Mutations in a minibinder against RuvC

The target is RuvC, the bacterial crossover junction endodeoxyribonuclease that cleaves Holliday junctions. The site is a mostly helical surface with adjoining loops, where nonpolar side chains lie among several lysines.

Target sequence: MKVLGVDPSCRSTGYGIVEQGEGGKLRALEFGAIPVSRKHSLAQTLSIVHSRITSLISEFLPDVVSMEAVFYAQNVRSAFKLGAVRGVVMLAAESSGVPVVEHSATEIKLAVTGFGRASKESVQKMVKIALALSETPHPDDASDALAAAICHLNTEKLRAQVKASYEAQSAGRG

Starting binder, 71 residues: DNDEEKQQLKQKLRKHMKAIFMLQQAAERLEQNDGNDDDSEYKEMLREFRRRAREKAEQIRRLARELAEQQ

Backbone model:
Amino acid sequence: MKVLGVDPSCRSTGYGIVEQGEGGKLRALEFGAIPVSRKHSLAQTLSIVHSRITSLISEFLPDVVSMEAVFYAQNVRSAFKLGAVRGVVMLAAESSGVPVVEHSATEIKLAVTGFGRASKESVQKMVKIALALSETPHPDDASDALAAAICHLNTEKLRAQVKASYEAQSAGRG
Amino acid sequence: DNDEEKQQLKQKLRKHMKAIFMLQQAAERLEQNDGNDDDSEYKEMLREFRRRAREKAEQIRRLARELAEQQ
């Protein structure tokens, strides 16, 4: 299973592609941030993000896009910009036939570190460890995008194990 | 209401089972992949993950007994 994690913000959009291989080992295929100049209009920013996300999907062929669920922003202007960037990411995924899933911040922290109230620093360190990276991913947006991807992979691994256990019990009742 | 209480117990059980699974994933990756960090920091993190996993296992056993007693 291959997941494209995306962490949009008003200043940049982090991305990370994580593949789950044999034995549940995780591997980062690519990660980074989509840089946006302060000189870009919102429309230019949305075009850049849309183009880059579409290219990532075309190149890596992820099975799903994973994002952090957002329920508020600090101010109205930031909320509009963040919503627009998130909308463009979702549009790029849908237009490419790739489903989008969302996970809460608590779910992401739990999946990466084992506790839903983990610090940002703990999450970033565990992202490095889980993906066997030599350095913590830079910028922070890339680490957060990778964390969202890991969250989905772990959630689906758990779901698959629960399904397999239920089917084994049903077959054994026979 | 007995049905609501039973559903709340099932939800708590699912939550703790998810937490122990995620703790086990984190601990396994820390144990397998942490060759570049300070040995003392790595061991402290692993002890903390294992401690929390034991606490969650106890909570799971307690909730499972409580659920069985309501049947």

All structures and effects on binding described here come from computation, and experiments would be needed to confirm them. Each step mutates the working design, the best so far, and is compared with it.

Step 1. R52H changes a binder arginine in helix 2 that rests against target F115. The mutation is predicted to be very harmful and is dropped. No reliable bound arrangement emerges, so contacts cannot explain the loss.

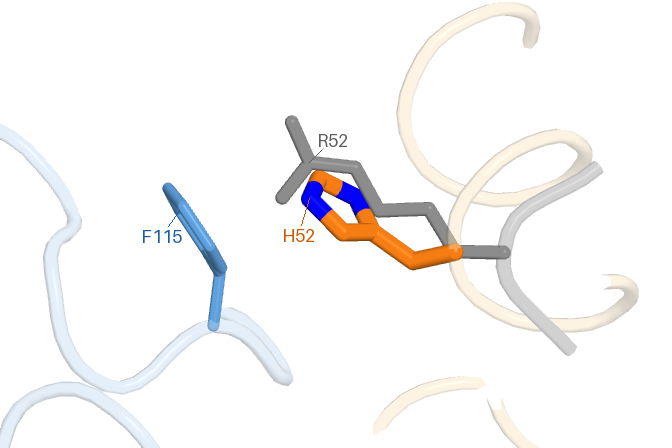
R52H beside target F115, with the old side chain gray, the new one orange and target residues blue. Only one of the repeated predictions is pictured each time, with dashes for its possible hydrogen bonds; the text counts only contacts that most of the models share.

Step 2. F21Y and D37Q alter a helix 1 phenylalanine touching target K157, L158 and Q161, and a loop aspartate with no stable contact. The pair is predicted to be harmful and is discarded. Binder Y21 keeps target L158 and Q161, but both it and binder Q25 lose their packing against target K157. Binder Q37 only grazes target K128 and I129. The added hydroxyl may disturb the ring's fit, although neither mutation is tested alone.

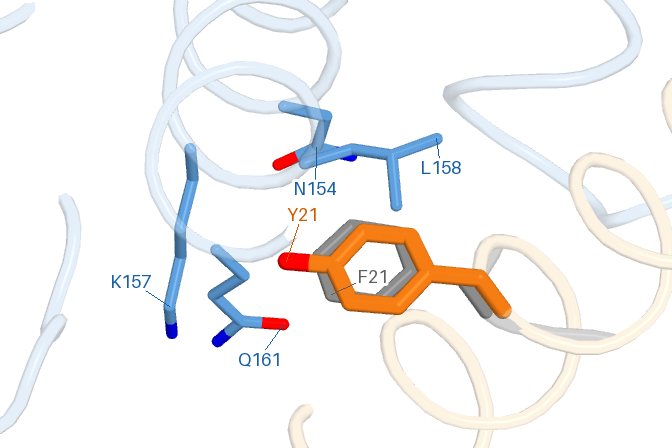
F21Y with target N154, K157, L158 and Q161.

Step 3. L23D and A26L replace helix 1 residues that contact target G114 and T113, respectively. Together they are predicted to be severely harmful, and neither is kept. The binder cannot be placed with confidence. Burying a charge, crowding the target surface, or both could be responsible.

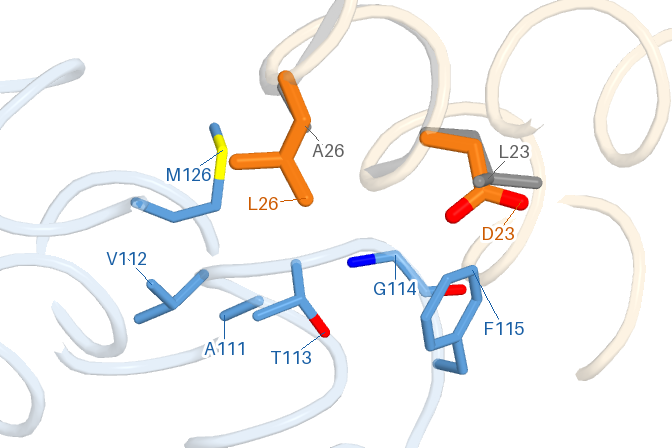
L23D and A26L laid onto the earlier design's pose, near target T113, G114 and F115.

Step 4. Q25I replaces a helix 1 glutamine that packs against and hydrogen-bonds to target K157, while M45E replaces a helix 2 methionine lying on target K125 and M126. This combination is predicted to be very harmful, so the starting design stands. No dependable complex results. A β-branched isoleucine may suit the helix poorly, or glutamate may be unwelcome beside the target's nonpolar M126, but the effects cannot be separated.

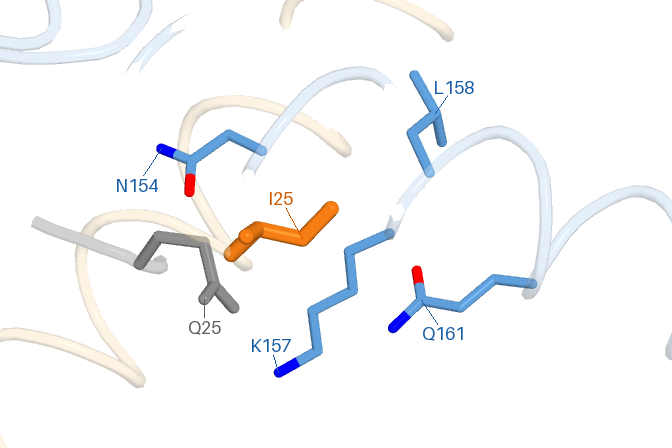
Q25I with target N154, K157, L158 and Q161.

Step 5. N33F changes a helix 1 asparagine that touches target I129 and A132 and hydrogen-bonds to the I129 backbone. The mutation is predicted to be helpful and enters the working design. Phenylalanine gives up the hydrogen bond but keeps both neighbors, and binder Y42 now also meets target I129. Better coverage of this nonpolar patch probably outweighs the lost bond.

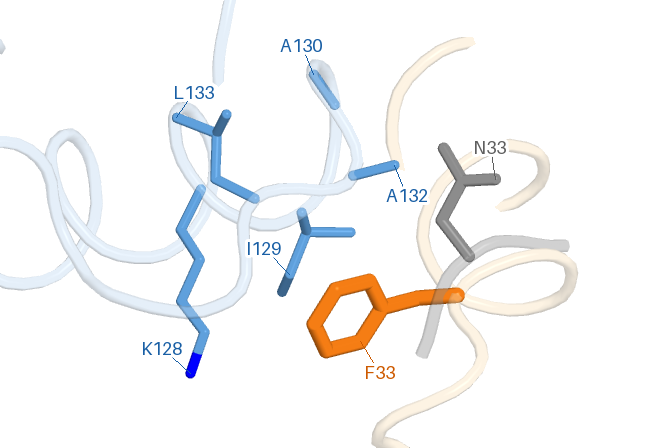
N33F with target I129, A130, A132 and L133.

Step 6. A26L, now alone, enlarges the helix 1 alanine facing target T113. It is predicted to be strongly harmful and is rejected. The variant has no trustworthy bound position, which suggests that the helix lies too close to the target here to accommodate leucine.

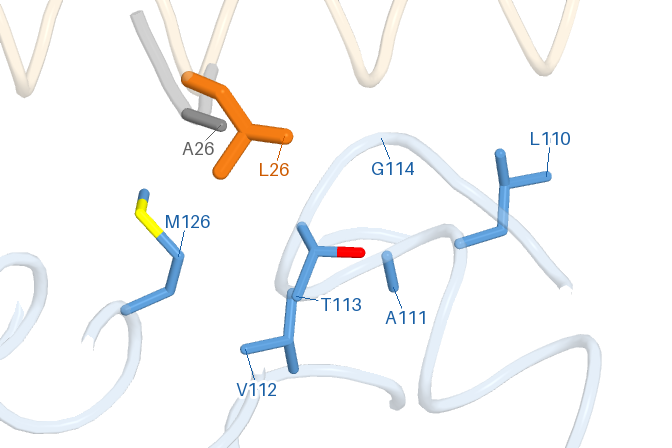
A26L with target V112, T113, G114 and M126.

Step 7. R29T shortens a helix 1 arginine that lies against target L26 and A130 and hydrogen-bonds to target N154. The predicted effect is very harmful, and arginine stays. Threonine contacts target M126, I129 and A130, and binder L30 gains target M126, but position 29 no longer reaches target L26 or N154. The new local packing apparently cannot replace a long side chain with a polar tip.

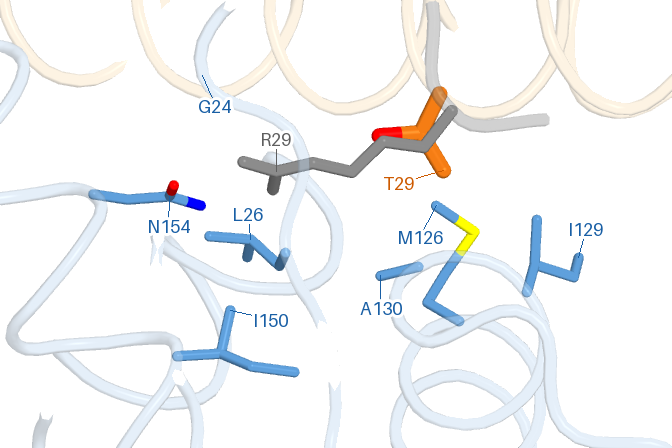
R29T with target L26, M126, I129, A130 and N154.

Step 8. L30F puts an aromatic ring in place of the helix 1 leucine that meets target I129. Predicted to be highly harmful, it is not adopted. There is no reliable complex to inspect, but the larger, rigid ring may not fit the space that leucine occupies.

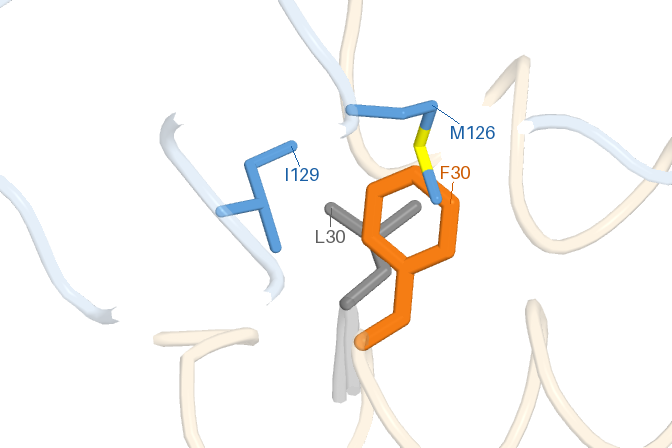
L30F with target M126 and I129.

Step 9. F21T removes the helix 1 ring that, in the working design, rests on target K157 and L158. The change is predicted to be very harmful and is set aside. The binder's placement becomes uncertain, plausibly because a small polar residue cannot cover the target's leucine and the hydrocarbon part of its lysine.

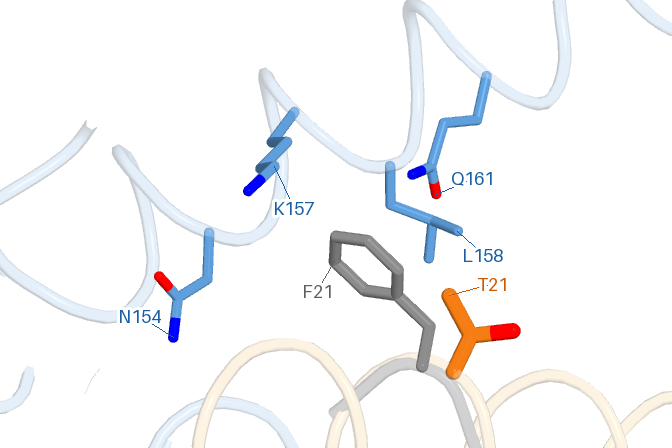
F21T with target N154, K157, L158 and Q161.

Step 10. F21I exchanges the same ring, lying on target K157 and L158, for a branched aliphatic side chain. This too is predicted to be severely harmful, and phenylalanine remains. Again no convincing complex forms. Hydrophobicity alone seems insufficient, and the variants at this position point to a preference for a flat, unsubstituted ring.

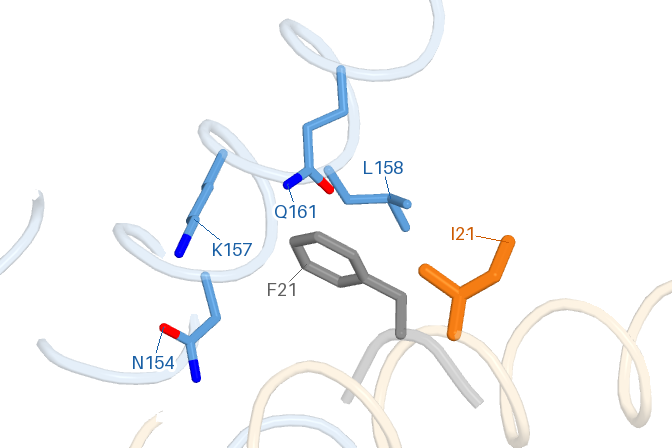
F21I with target N154, K157, L158 and Q161.

Step 11. M22F replaces a helix 1 methionine nestled against target L110, A111 and N154. It is predicted to be harmless but essentially neutral, so methionine is retained. The ring keeps those contacts and adds target T155 and L158, while binder Q25 gains a hydrogen bond to target N154 and stops packing against target K157. The gains and losses may cancel, and a wider footprint is not necessarily a better one.

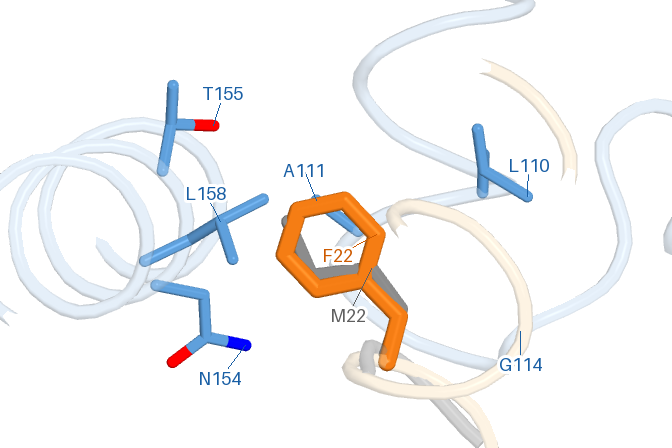
M22F with target L110, A111, N154, T155 and L158.

Step 12. Q25L changes the helix 1 glutamine that leans on and hydrogen-bonds to target K157. The predicted effect is helpful, and the mutation joins N33F in the working design. Leucine loses the hydrogen bond but packs against both target N154 and K157. A helix-favoring nonpolar residue probably gains more from that fit than glutamine does from bonding to a flexible lysine.

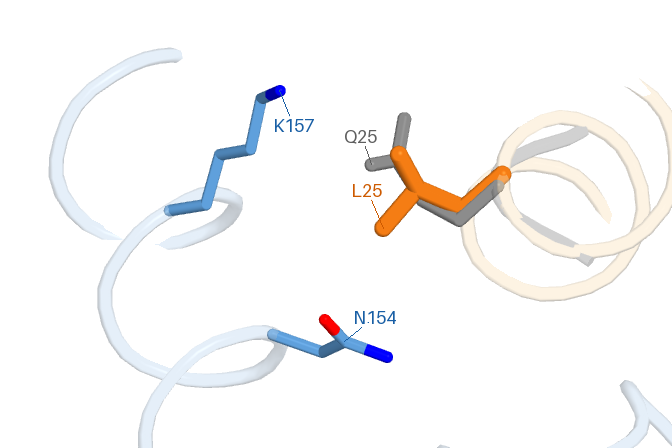
Q25L with target N154 and K157.

Step 13. D34M and R52H change a helix 1 aspartate with no persistent target contact and the helix 2 arginine on target F115. The pair is predicted to be helpful, and both are carried forward. Binder M34 makes no stable contact either, while binder H52 stays on target F115, now joined there by binder L23 and F49. Closer enclosure of that ring may account for the gain, but neither mutation can be credited alone. The contrast with step 1 suggests that the effect of histidine depends on its background, which now includes N33F, Q25L and D34M.

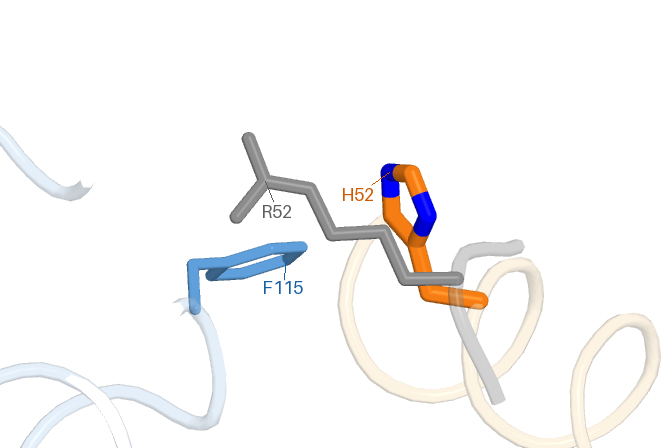
R52H with target F115.

Step 14. A26Y introduces a large aromatic residue where the helix 1 alanine only brushes target V112, T113 and M126. It is predicted to be very harmful and is dropped. As with leucine, no credible bound arrangement is found. Alanine's light contacts evidently do not mean there is room to spare, and crowding is the likely cause.

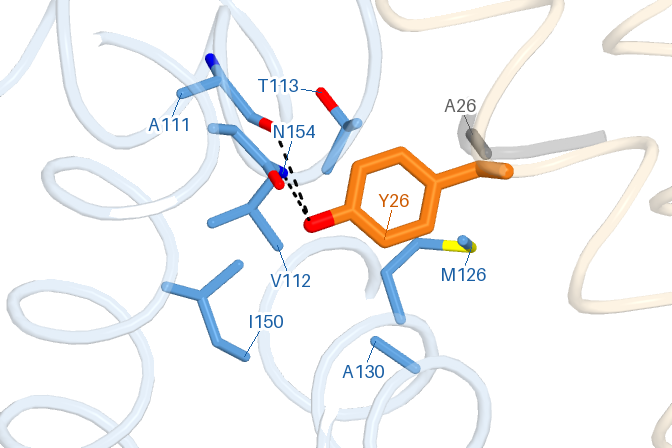
A26Y with target V112, T113, M126 and I150.

Step 15. F33W enlarges the helix 1 ring that covers target I129 and A132. The mutation is predicted to be harmful, leaving the working design unchanged. Tryptophan keeps target I129 but loses A132, perhaps because its bulkier ring cannot lie across both.

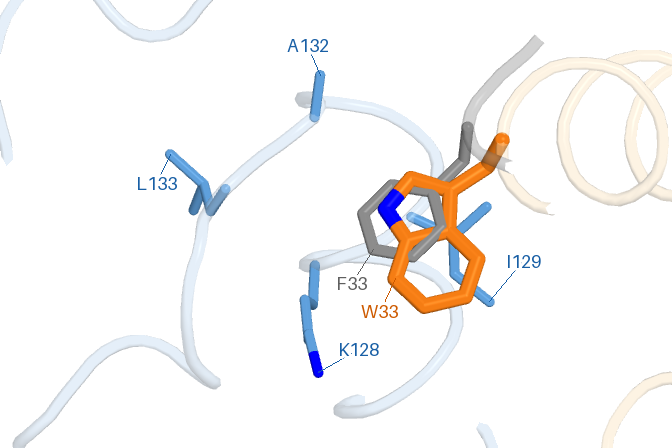
F33W with target K128, I129, A132 and L133.

The best design is that of step 13, carrying Q25L, N33F, D34M and R52H. It is predicted to be a large improvement on the start, and its interface is modelled with confidence.

Final binder: DNDEEKQQLKQKLRKHMKAIFMLQLAAERLEQFMGNDDDSEYKEMLREFRRHAREKAEQIRRLARELAEQQ

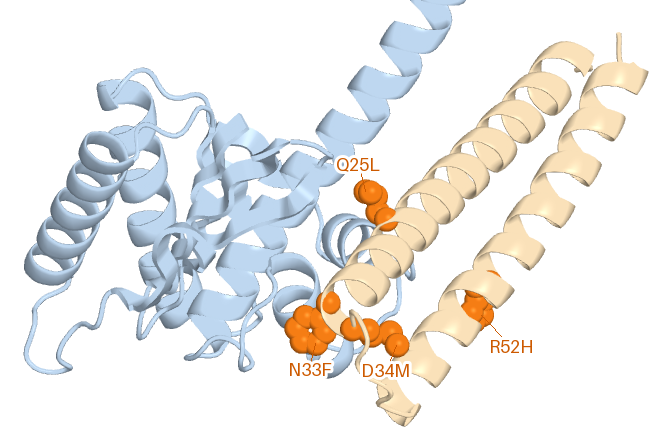
The final complex, with the target pale blue, the binder pale orange and side chains that differ from the start as orange spheres.

The predictions favor a binder whose first helix presents a largely nonpolar face to RuvC. At one end, binder K18, F21, M22 and L25 together cover target L110, A111, N154, K157, L158 and Q161. Phenylalanine is preferred at binder position 21 and leucine at 25, while 22 accepts methionine or phenylalanine. Farther along, the favored residues are a small alanine at 26, a long arginine at 29 that hydrogen-bonds to target N154, leucine at 30 against target I129, and phenylalanine at 33 across target I129 and A132.

From helix 2, binder E41 forms a salt bridge with target K125, and binder M45 and F49 rest on target K125 and M126, respectively. Binder L23, F49 and H52 gather around target F115, although histidine is favored only alongside the other retained mutations. The predictions argue against bulk at binder position 26, larger rings at 30 or 33, and β-branched replacements at 21 or 29. Acidic residues at 23 and 45, tyrosine at 21 and isoleucine at 25 are also suspect, though each is seen only in a double mutation.